# An antibody Fv against an ArsR family transcriptional regulator

The surface covered by this Fv had two parts: a helical face with aromatic, aliphatic and charged side chains, and a neighbouring set of strands with a short loop. It belonged to an ArsR family transcriptional regulator from Nitrososphaeria, and the sequence used may be one domain of that protein.

Target: MLIINNNELKQNILTALADKEMLKILNLSMYNSKSVNDLIRESDISYTTVYRKIKWLLDKELLVIDKINLSPEGKKFTTFRSVLRSIVIRYKQNEIIVEAEKNVDLIGKIGGHFFSIHNTM

Starting Fv: VH: QVQLVQSGAEVKKPGASVKVSCKASGYSFKYLIIHWVRQAPGQRLEWMGWILAWNGETKYSQKFQGRVTITRDTSASTAYMELSSLRSEDTAVYYCAGGDLLAHPVDTFDYWGQGTLVTVSS VL: DIQMTQSPSTLSASVGDRVTITCRASQSISDVLAWYQQKPGKAPKLLIYDADILESGVPSRFSGSGSGTEFTLTISSLQPDDFATYYCQQGYIDPLTFGQGTKVEIK

Backbone model:
């Protein structure tokens, strides 16, 4: 478990957890690499919404591009994984403490401004 | 919309190297896959390789392996293609072309730079 | 590598004509084929992807068909803006490869 000290990252985690569709995207991609089409099919969320929320989650470093894959029909497509596996939020006395576990399978693929600028990673 | 703006035309001698830049705007650079494609006078388009902007991973056409290097600078929203050991047959217009890694499909060239003429002559 | 062969290489046509351009792949590429339009001194412009899906903003007179090894681009009623060179491109197997082009000229 890592303590998230960056205030912007804490707010982004809280925003994602409060959004039912983002939470479903993160949950579906936590242990398995998921494409846009997988997420649409398994979440019953529209393409436009999935695209926009994947973009936001990638921007906030809560989702990562895992790999480029080949479909049985020969089409290349991108798959995604959640950066975080377990998140614990404690609230007391106007203080929000966020603890998270990184998805260990992604150690070589996780990187960016939030995870490179603080010691909790 | 995404705009790709390339560096200007270059004249080189055989054996030299050239580095062409491709600056992206109007979209987050890290979600682009940037391809490099060239077109010699009167010839078909020829794919050279790609770079994933978010992590810098590259793939090169075997024809150009060892002579081409594709890089990017995320802070400048810019991709680069460097071609070494130039020959007269490398005279061509060099394009960067981009796709959205979040879109479907990934391998279409939705966005094109204006092209950079590289002339190799002695 | 997958060779892409277009026919014809040059096509003369009048405004209003129905134009058909064919593209043949040296092995099956499923439907992973795109069509581009290129005018002199300009970068190519995407028209069609996945063999038959029209790119946003492209006029409905353009259509594509085919799968496997044979593909067609059709312009149902040629307009003055359509005189250009057209390329097919496979995205099935690296290296990505293009056809030699079909130049559509005014007759």
């Amino acid at each position: 478990m890592l303590i998230i000290n960056n205030n912007e990252l804490k707010q982004n985690i809280l925003t994602a957890l409060a959004d039912k569709e983002m939470l479903k995207i993160l949950n579906l991609s936590m242990y398995n690499s998921k494409s846009v089409n997988d997420l649409i099919r398994e979440s019953d969320i529209s393409y436009t919404t999935v695209y926009r929320k994947i973009k936001w989650l990638l921007d906030k470093e809560l989702l990562v591009i895992d790999k480029i894959n080949l479909s049985p029909e020969g089409k290349k497509f991108t798959t995604f994984r959640s950066v975080l596996r377990s998140i614990v939020i404690r609230y007391k006395q106007n203080e929000i403490i966020v603890e998270a576990e990184k998805n260990v399978d992604l150690i070589g693929k996780i990187g960016g401004h939030f995870f490179s600028i603080h010691n909790t990673m | 919309q995404v705009q790709l703006v390339q560096s200007g035309a270059e004249v080189k001698k055989p054996g030299a190297s050239v580095k062409v830049s491709c600056k992206a705007s109007g979209y987050s650079f890290k979600y682009l896959i940037i391809h490099w494609v060239r077109q010699a006078p009167g010839q078909r388009l020829e794919w050279m390789g790609w770079i994933l902007a978010w992590n810098g991973e590259t793939k090169y056409s075997q024809k150009f392996q060892g002579r081409v290097t594709i890089t990017r600078d995320t802070s400048a929203s810019t991709a680069y293609m460097e071609l070494s050991s130039l020959r007269s047959e490398d005279t061509a217009v060099y394009y960067c072309a981009g796709g959205d890694l979040l879109a479907h499909p990934v391998d279409t060239f939705d966005y094109w730079g204006q092209g950079t003429l590289v002339t190799v002559s002695s | 590598d997958i060779q892409m062969t277009q026919s014809p290489s040059t096509l003369s046509a009048s405004v209003g004509d129905r134009v058909t351009i064919t593209c043949r792949a040296s092995q099956s590429i499923s439907d992973v084929l795109a069509w581009y339009q290129q005018k002199p001194g300009k970068a190519p412009k995407l028209l069609i992807y996945d063999a038959d899906i029209l790119e946003s903003g492209v006029p409905s007179r353009f259509s594509g068909s085919g799968s496997g090894t044979e593909f067609t681009l059709t312009i149902s009623s040629l307009q003055p803006d359509d005189f250009a060179t057209y390329y097919c491109q496979q995205g099935y197997i690296d290296p990505l490869t293009f056809g030699q082009g079909t130049k559509v000229e005014i007759k």

All the structures were computer models, and every effect on binding was predicted from them rather than measured. HC and LC mark the binder's heavy and light chains, while residues with no chain label belong to the target. Numbering runs sequentially along each chain and follows no antibody scheme.

## CDR-H1 and the helical face

With Y to R at HC position 31, the binder may well have bound the target less avidly, according to the prediction. In the starting design, our first baseline, this tyrosine lay against K55, L58 and D59. It made hydrogen bonds to the backbone of K55 and D59 and to the D59 side chain. Arginine might have been expected to pair with D59, but it could not be placed with confidence. Perhaps a flexible cation beside K55 was a poor substitute for a flat ring with a hydroxyl group. The tyrosine stayed.

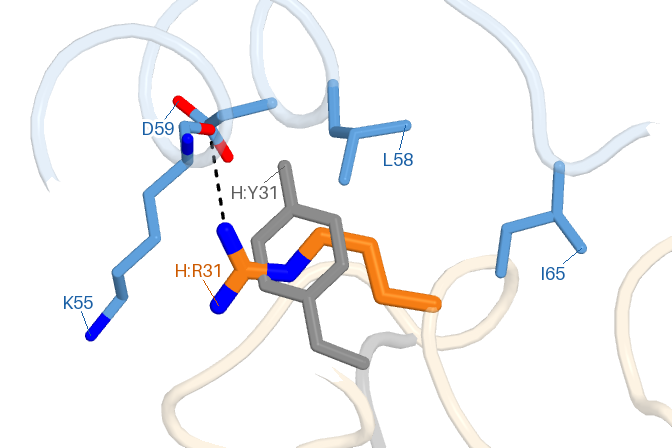
Y to R at HC position 31 near K55, L58, D59 and I65, with the old side chain in gray, the new one in orange and target residues in blue. Here and below, any dashes link polar atoms that lie close in one sampled model; the description keeps to bonds found in a majority of the models.

## The loop and strand from P72 to K76

S to N at LC position 30 gave what was likely a better binder than the baseline, by the model's estimate. Both side chains hydrogen-bonded to the backbone of E73, so the contacts alone did not explain the gain. The longer amide may have reached that backbone with easier geometry. This mutant became the baseline.

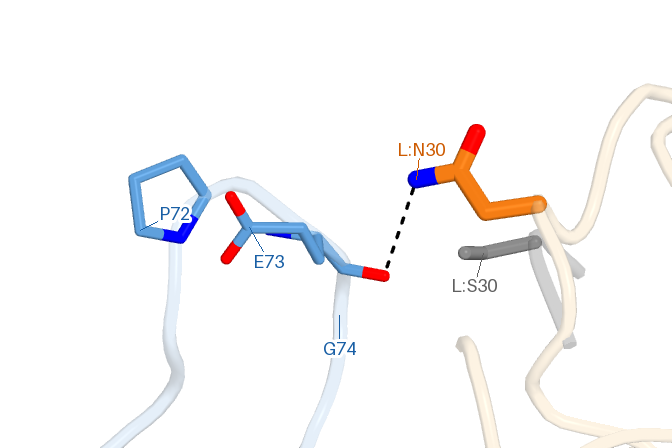
S to N at LC position 30, with target P72, E73 and G74.

The next replacement was D to Y at HC position 107, and the predicted outcome was a decline in binding. This CDR-H3 aspartate had formed a salt bridge with K76 in the starting model and still rested against it in the baseline. Tyrosine found no lasting partner on the target. Farther off, HC Y31 gained contact with I65 and lost its packing against K55 and D59. Removing negative charge near a lysine, or disturbing the loop, could have contributed. The aspartate was kept.

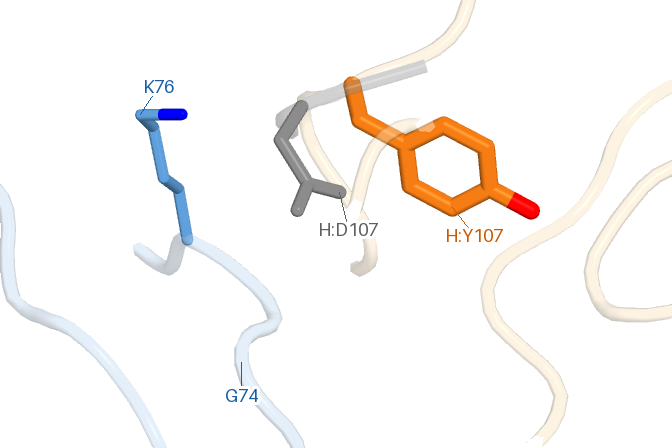
D to Y at HC position 107, with target G74 and K76.

Predicted binding after Y to W at LC position 92 was, tentatively, reduced. Both rings lay over E73 and G74, so the larger indole reached no new partner from this CDR-L3 site. The contacts offered no clear reason for the loss, and the baseline stood.

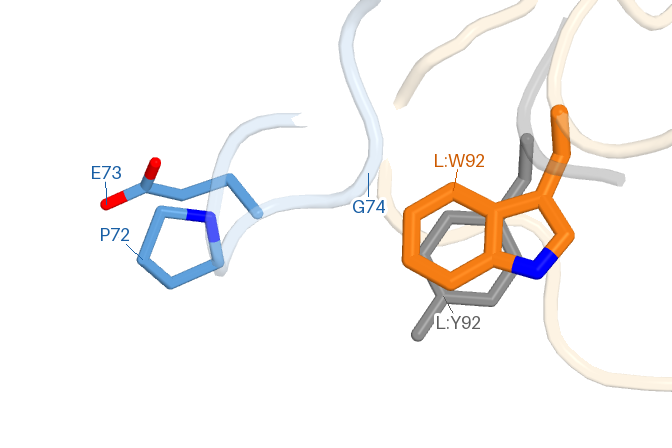
Y to W at LC position 92, with target P72, E73 and G74.

With D to W at LC position 31, the modelled binder may well have held the target far less avidly. The aspartate had made a salt bridge with K75. Tryptophan leaned against E73 and K75, and HC P105 also came into contact with K75, but the charge pair was gone. I inferred that added surface contact could not make up for a carboxylate beside this lysine. The replacement was dropped.

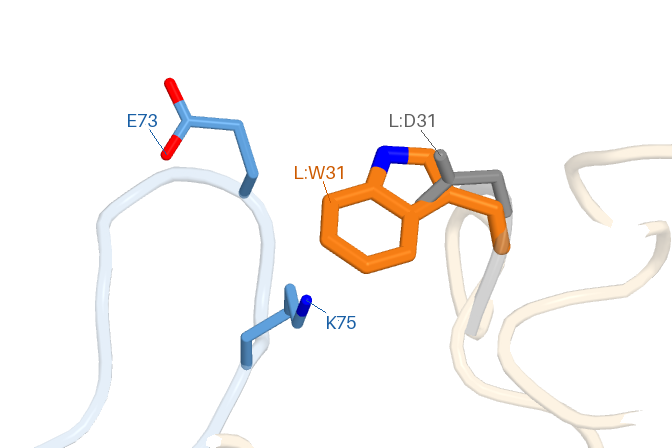
D to W at LC position 31, with target E73 and K75.

## The heavy chain across strands and helices

W to F at HC position 54 was computed to be a likely better binder than the baseline. In CDR-H2, tryptophan had covered V64 and I65, whereas phenylalanine kept only I65. Meanwhile HC H104, in CDR-H3, settled against N37 and formed a hydrogen bond with it. The smaller ring may have let the heavy chain seat differently, with the benefit appearing in another loop. HC F54 was carried forward alongside LC N30.

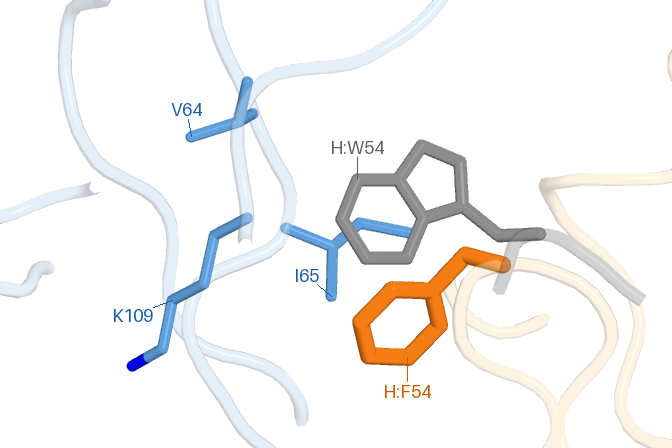
W to F at HC position 54, with target V64, I65 and K109.

The binder was then changed from A to T at HC position 103, and the computed result was a decline. Alanine had only grazed Y47 and Y51. Threonine made firmer contact with Y51, but HC H104 lost both its packing and its hydrogen bond with N37, and HC Y31 lost a hydrogen bond to D59. A branched side chain seemed to gain local contact at the expense of the wider fit, and alanine remained.

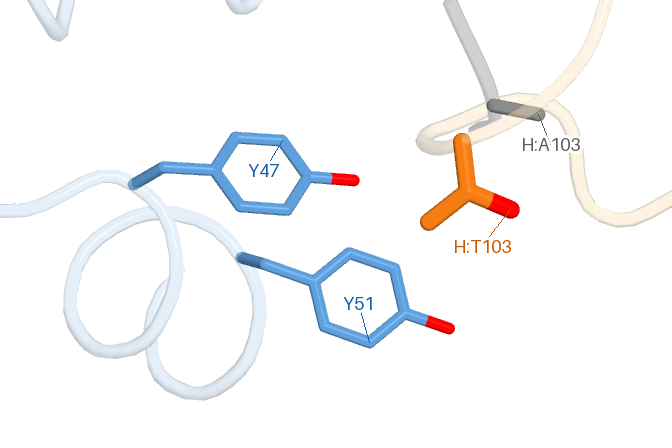
A to T at HC position 103, with target Y47 and Y51.

Binding after I to E at HC position 33 was tentatively predicted to improve. Isoleucine had made no consistent contact with the target, while glutamate formed a salt bridge with K76. There was a trade: LC D94 gave up its own salt bridge to that lysine, and HC L52 loosened its contact with I68. The net gain suggested that the glutamate was the better placed partner for K76. It joined the baseline.

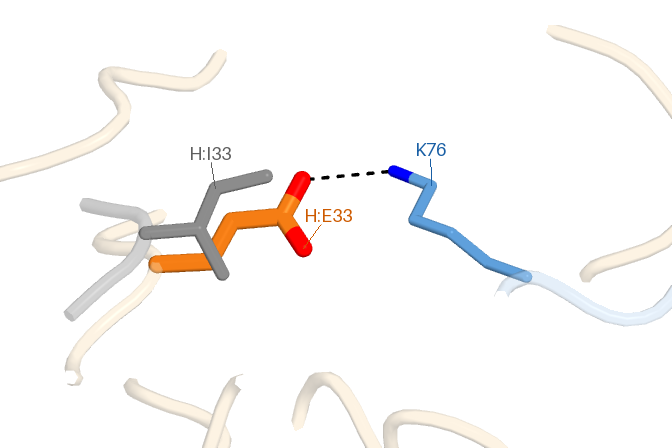
I to E at HC position 33, with target K76.

## CDR-L3 and CDR-H3

Y to K at LC position 92 left the binder likely on par with the baseline in predicted binding. Lysine only brushed E73 and G74, where tyrosine had lain firmly, and LC D50 gained packing against K75. The ring was apparently dispensable in this mutant, perhaps because a positive charge near E73 offered some compensation. With no clear gain, tyrosine was retained.

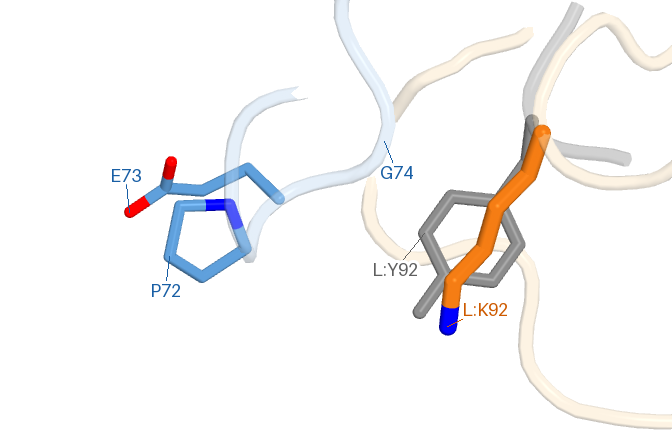
Y to K at LC position 92, with target P72, E73 and G74.

Another mutant carried V to L at HC position 106, and the predicted outcome was a large decline. Valine had nestled against K76 and F77 while its backbone hydrogen-bonded to the backbone of K76. Leucine kept the side-chain contacts and reached I68 too, but the backbone bond disappeared. So did the contacts of HC H104 with N37 and HC P105 with K75. Valine's beta branching favors an extended backbone, and it probably helped align this stretch of CDR-H3 with the target strand. It stayed in place.

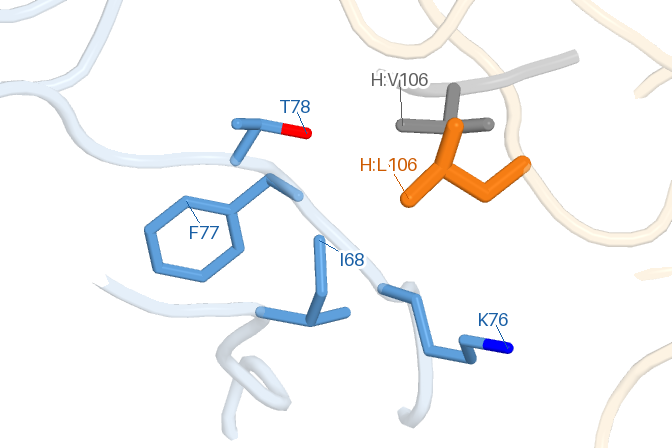
V to L at HC position 106, with target I68, K76, F77 and T78.

Modelled binding after L to I at HC position 102 was tentatively reduced. Leucine sat among Y51, K55, L58 and F80, and isoleucine touched all of these as well as I54. HC Y31 gained a hydrogen bond to the L58 backbone, and HC L101 met I65. Against that, HC Y27 lost its hydrogen bond to Y51, HC Y31 came off K55, and HC P105 came off K75. Moving the branch point seemed enough to unsettle the surrounding interface, and leucine was kept.

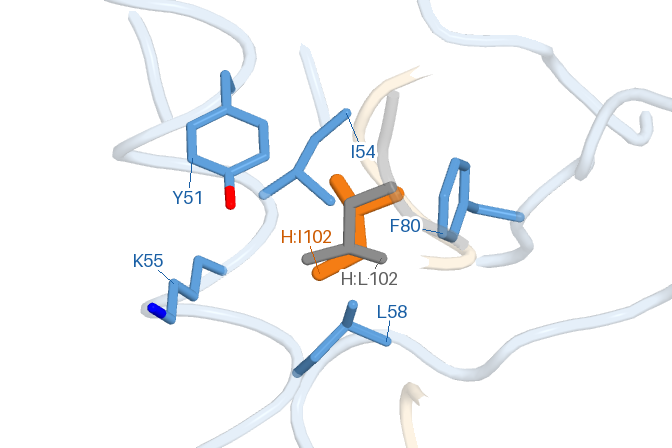
L to I at HC position 102, with target Y51, I54, K55, L58 and F80.

With D to N at HC position 107, the binder may well have bound less avidly, as modelled. In this baseline the aspartate had no persistent target contact, whereas asparagine lay against K76. HC K30 gained a hydrogen bond to the L58 backbone, but packing was lost between HC D100 and Y51, HC H104 and F77, and HC P105 and K75. Since tyrosine had also done worse here, the charge may have helped through longer-range attraction or by supporting the loop's shape. The baseline was unchanged.

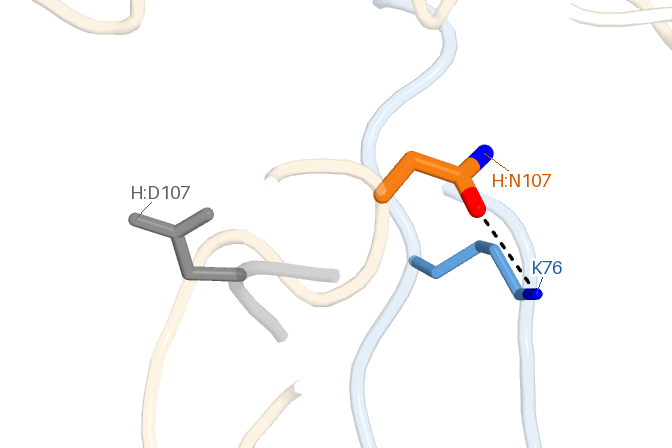
D to N at HC position 107, with target K76 and the old binder superimposed on the new pose.

A to T at HC position 103 was made again, now in the presence of HC E33, and the computed outcome was a steep decline. Threonine once more pressed against Y51 while HC H104 let go of N37. This time HC D100 also lost its packing with Y51, although HC K30 gained a hydrogen bond to the L58 backbone. Losing N37 in both backgrounds strengthened the inference that this position had little room to spare. Alanine was again retained.

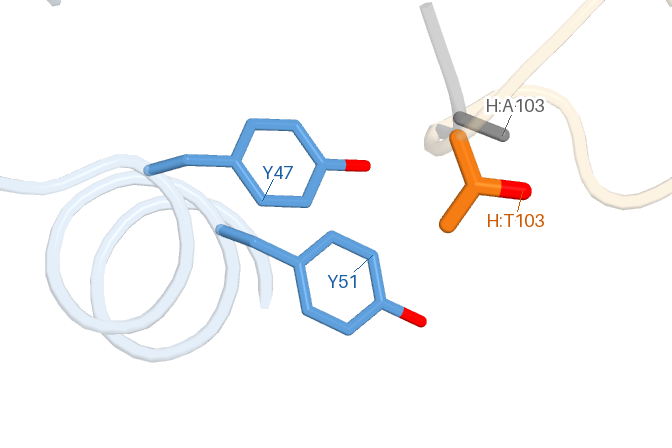
A to T at HC position 103, shown beside target Y47 and Y51.

Binding after Y to H at LC position 92 was greatly reduced, as a tentative prediction. Histidine made only glancing contact with E73 and G74. HC H104 lost N37, and HC Y31 lost its packing with K55 while gaining a hydrogen bond to the L58 backbone. Weaker local contact could not be the whole explanation, because lysine had loosened it too without penalty. The distant changes may have mattered more. This mutant was set aside.

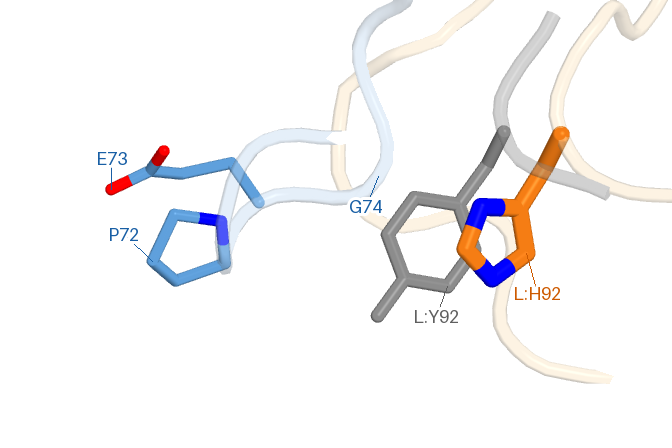
Y to H at LC position 92, with target P72, E73 and G74.

## CDR-L2 and CDR-H2 beside the strands

D to Q at LC position 50 was predicted to give a binder likely far poorer than the baseline. Like LC D31, this aspartate formed a salt bridge with K75. Glutamine can make hydrogen bonds but carries no charge, so loss of the ion pair was a plausible cause. Its modelled placement was too uncertain to say more, and the aspartate stayed.

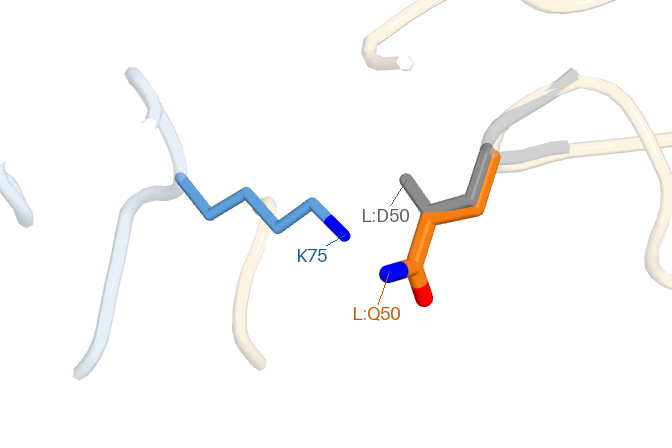
D to Q at LC position 50, with target K75 and the mutant superimposed on the earlier design's pose.

The binder was changed from L to A at HC position 52, and the predicted result was a large decline. Both residues only skimmed I68, so direct contact explained little. HC L101 gained contact with I68, while packing was lost between HC Y31 and K55, HC D100 and Y51, and HC P105 and K75. I suspected that the leucine's bulk supported the neighbouring loops. It was kept.

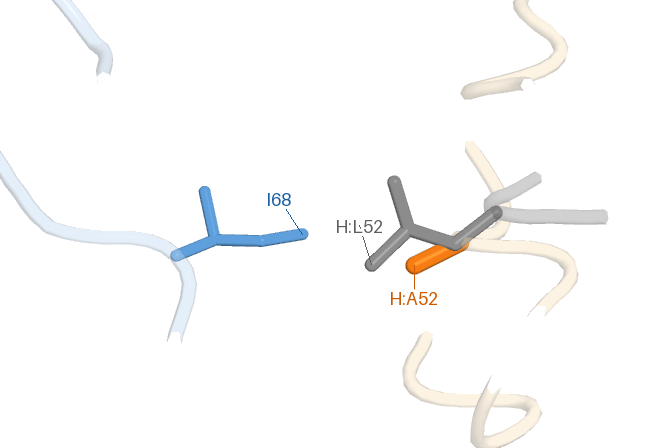
L to A at HC position 52, with target I68.

## The whole interface

The best design combined S to N at LC position 30, W to F at HC position 54 and I to E at HC position 33. Its predicted binding was far better than that of the starting Fv, although the interface was modelled with only moderate confidence.

Final Fv: VH: QVQLVQSGAEVKKPGASVKVSCKASGYSFKYLEIHWVRQAPGQRLEWMGWILAFNGETKYSQKFQGRVTITRDTSASTAYMELSSLRSEDTAVYYCAGGDLLAHPVDTFDYWGQGTLVTVSS VL: DIQMTQSPSTLSASVGDRVTITCRASQSINDVLAWYQQKPGKAPKLLIYDADILESGVPSRFSGSGSGTEFTLTISSLQPDDFATYYCQQGYIDPLTFGQGTKVEIK

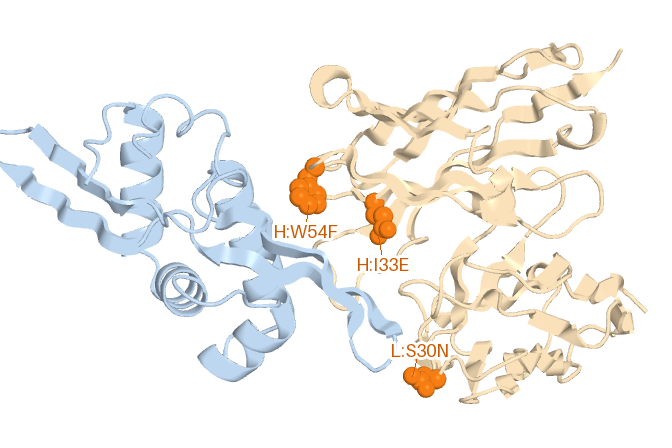
The final complex, with the target in pale blue, the binder in pale orange and the side chains that differ from the start as orange spheres.

The predictions favored carboxylates facing the target's strand lysines: LC D31 and LC D50 at K75, and HC E33 at K76. On the helical face they favored tyrosine at HC 31 and leucine at HC 102, with HC Y27 and HC D100 hydrogen-bonding to Y51. Along the strands they preferred phenylalanine to tryptophan at HC 54, and valine at HC 106 with its backbone bond to K76. Near E73, asparagine did better than serine at LC 30, and tyrosine or lysine suited LC 92.

They disfavored removing the acids at K75, putting arginine at HC 31, and using tryptophan or histidine at LC 92. They also argued for keeping HC L52, HC A103 and HC D107, even though these made little direct contact. In CDR-H3, the replacements to avoid were those that added bulk or moved a branch point, gaining a local contact while loosening the fit elsewhere.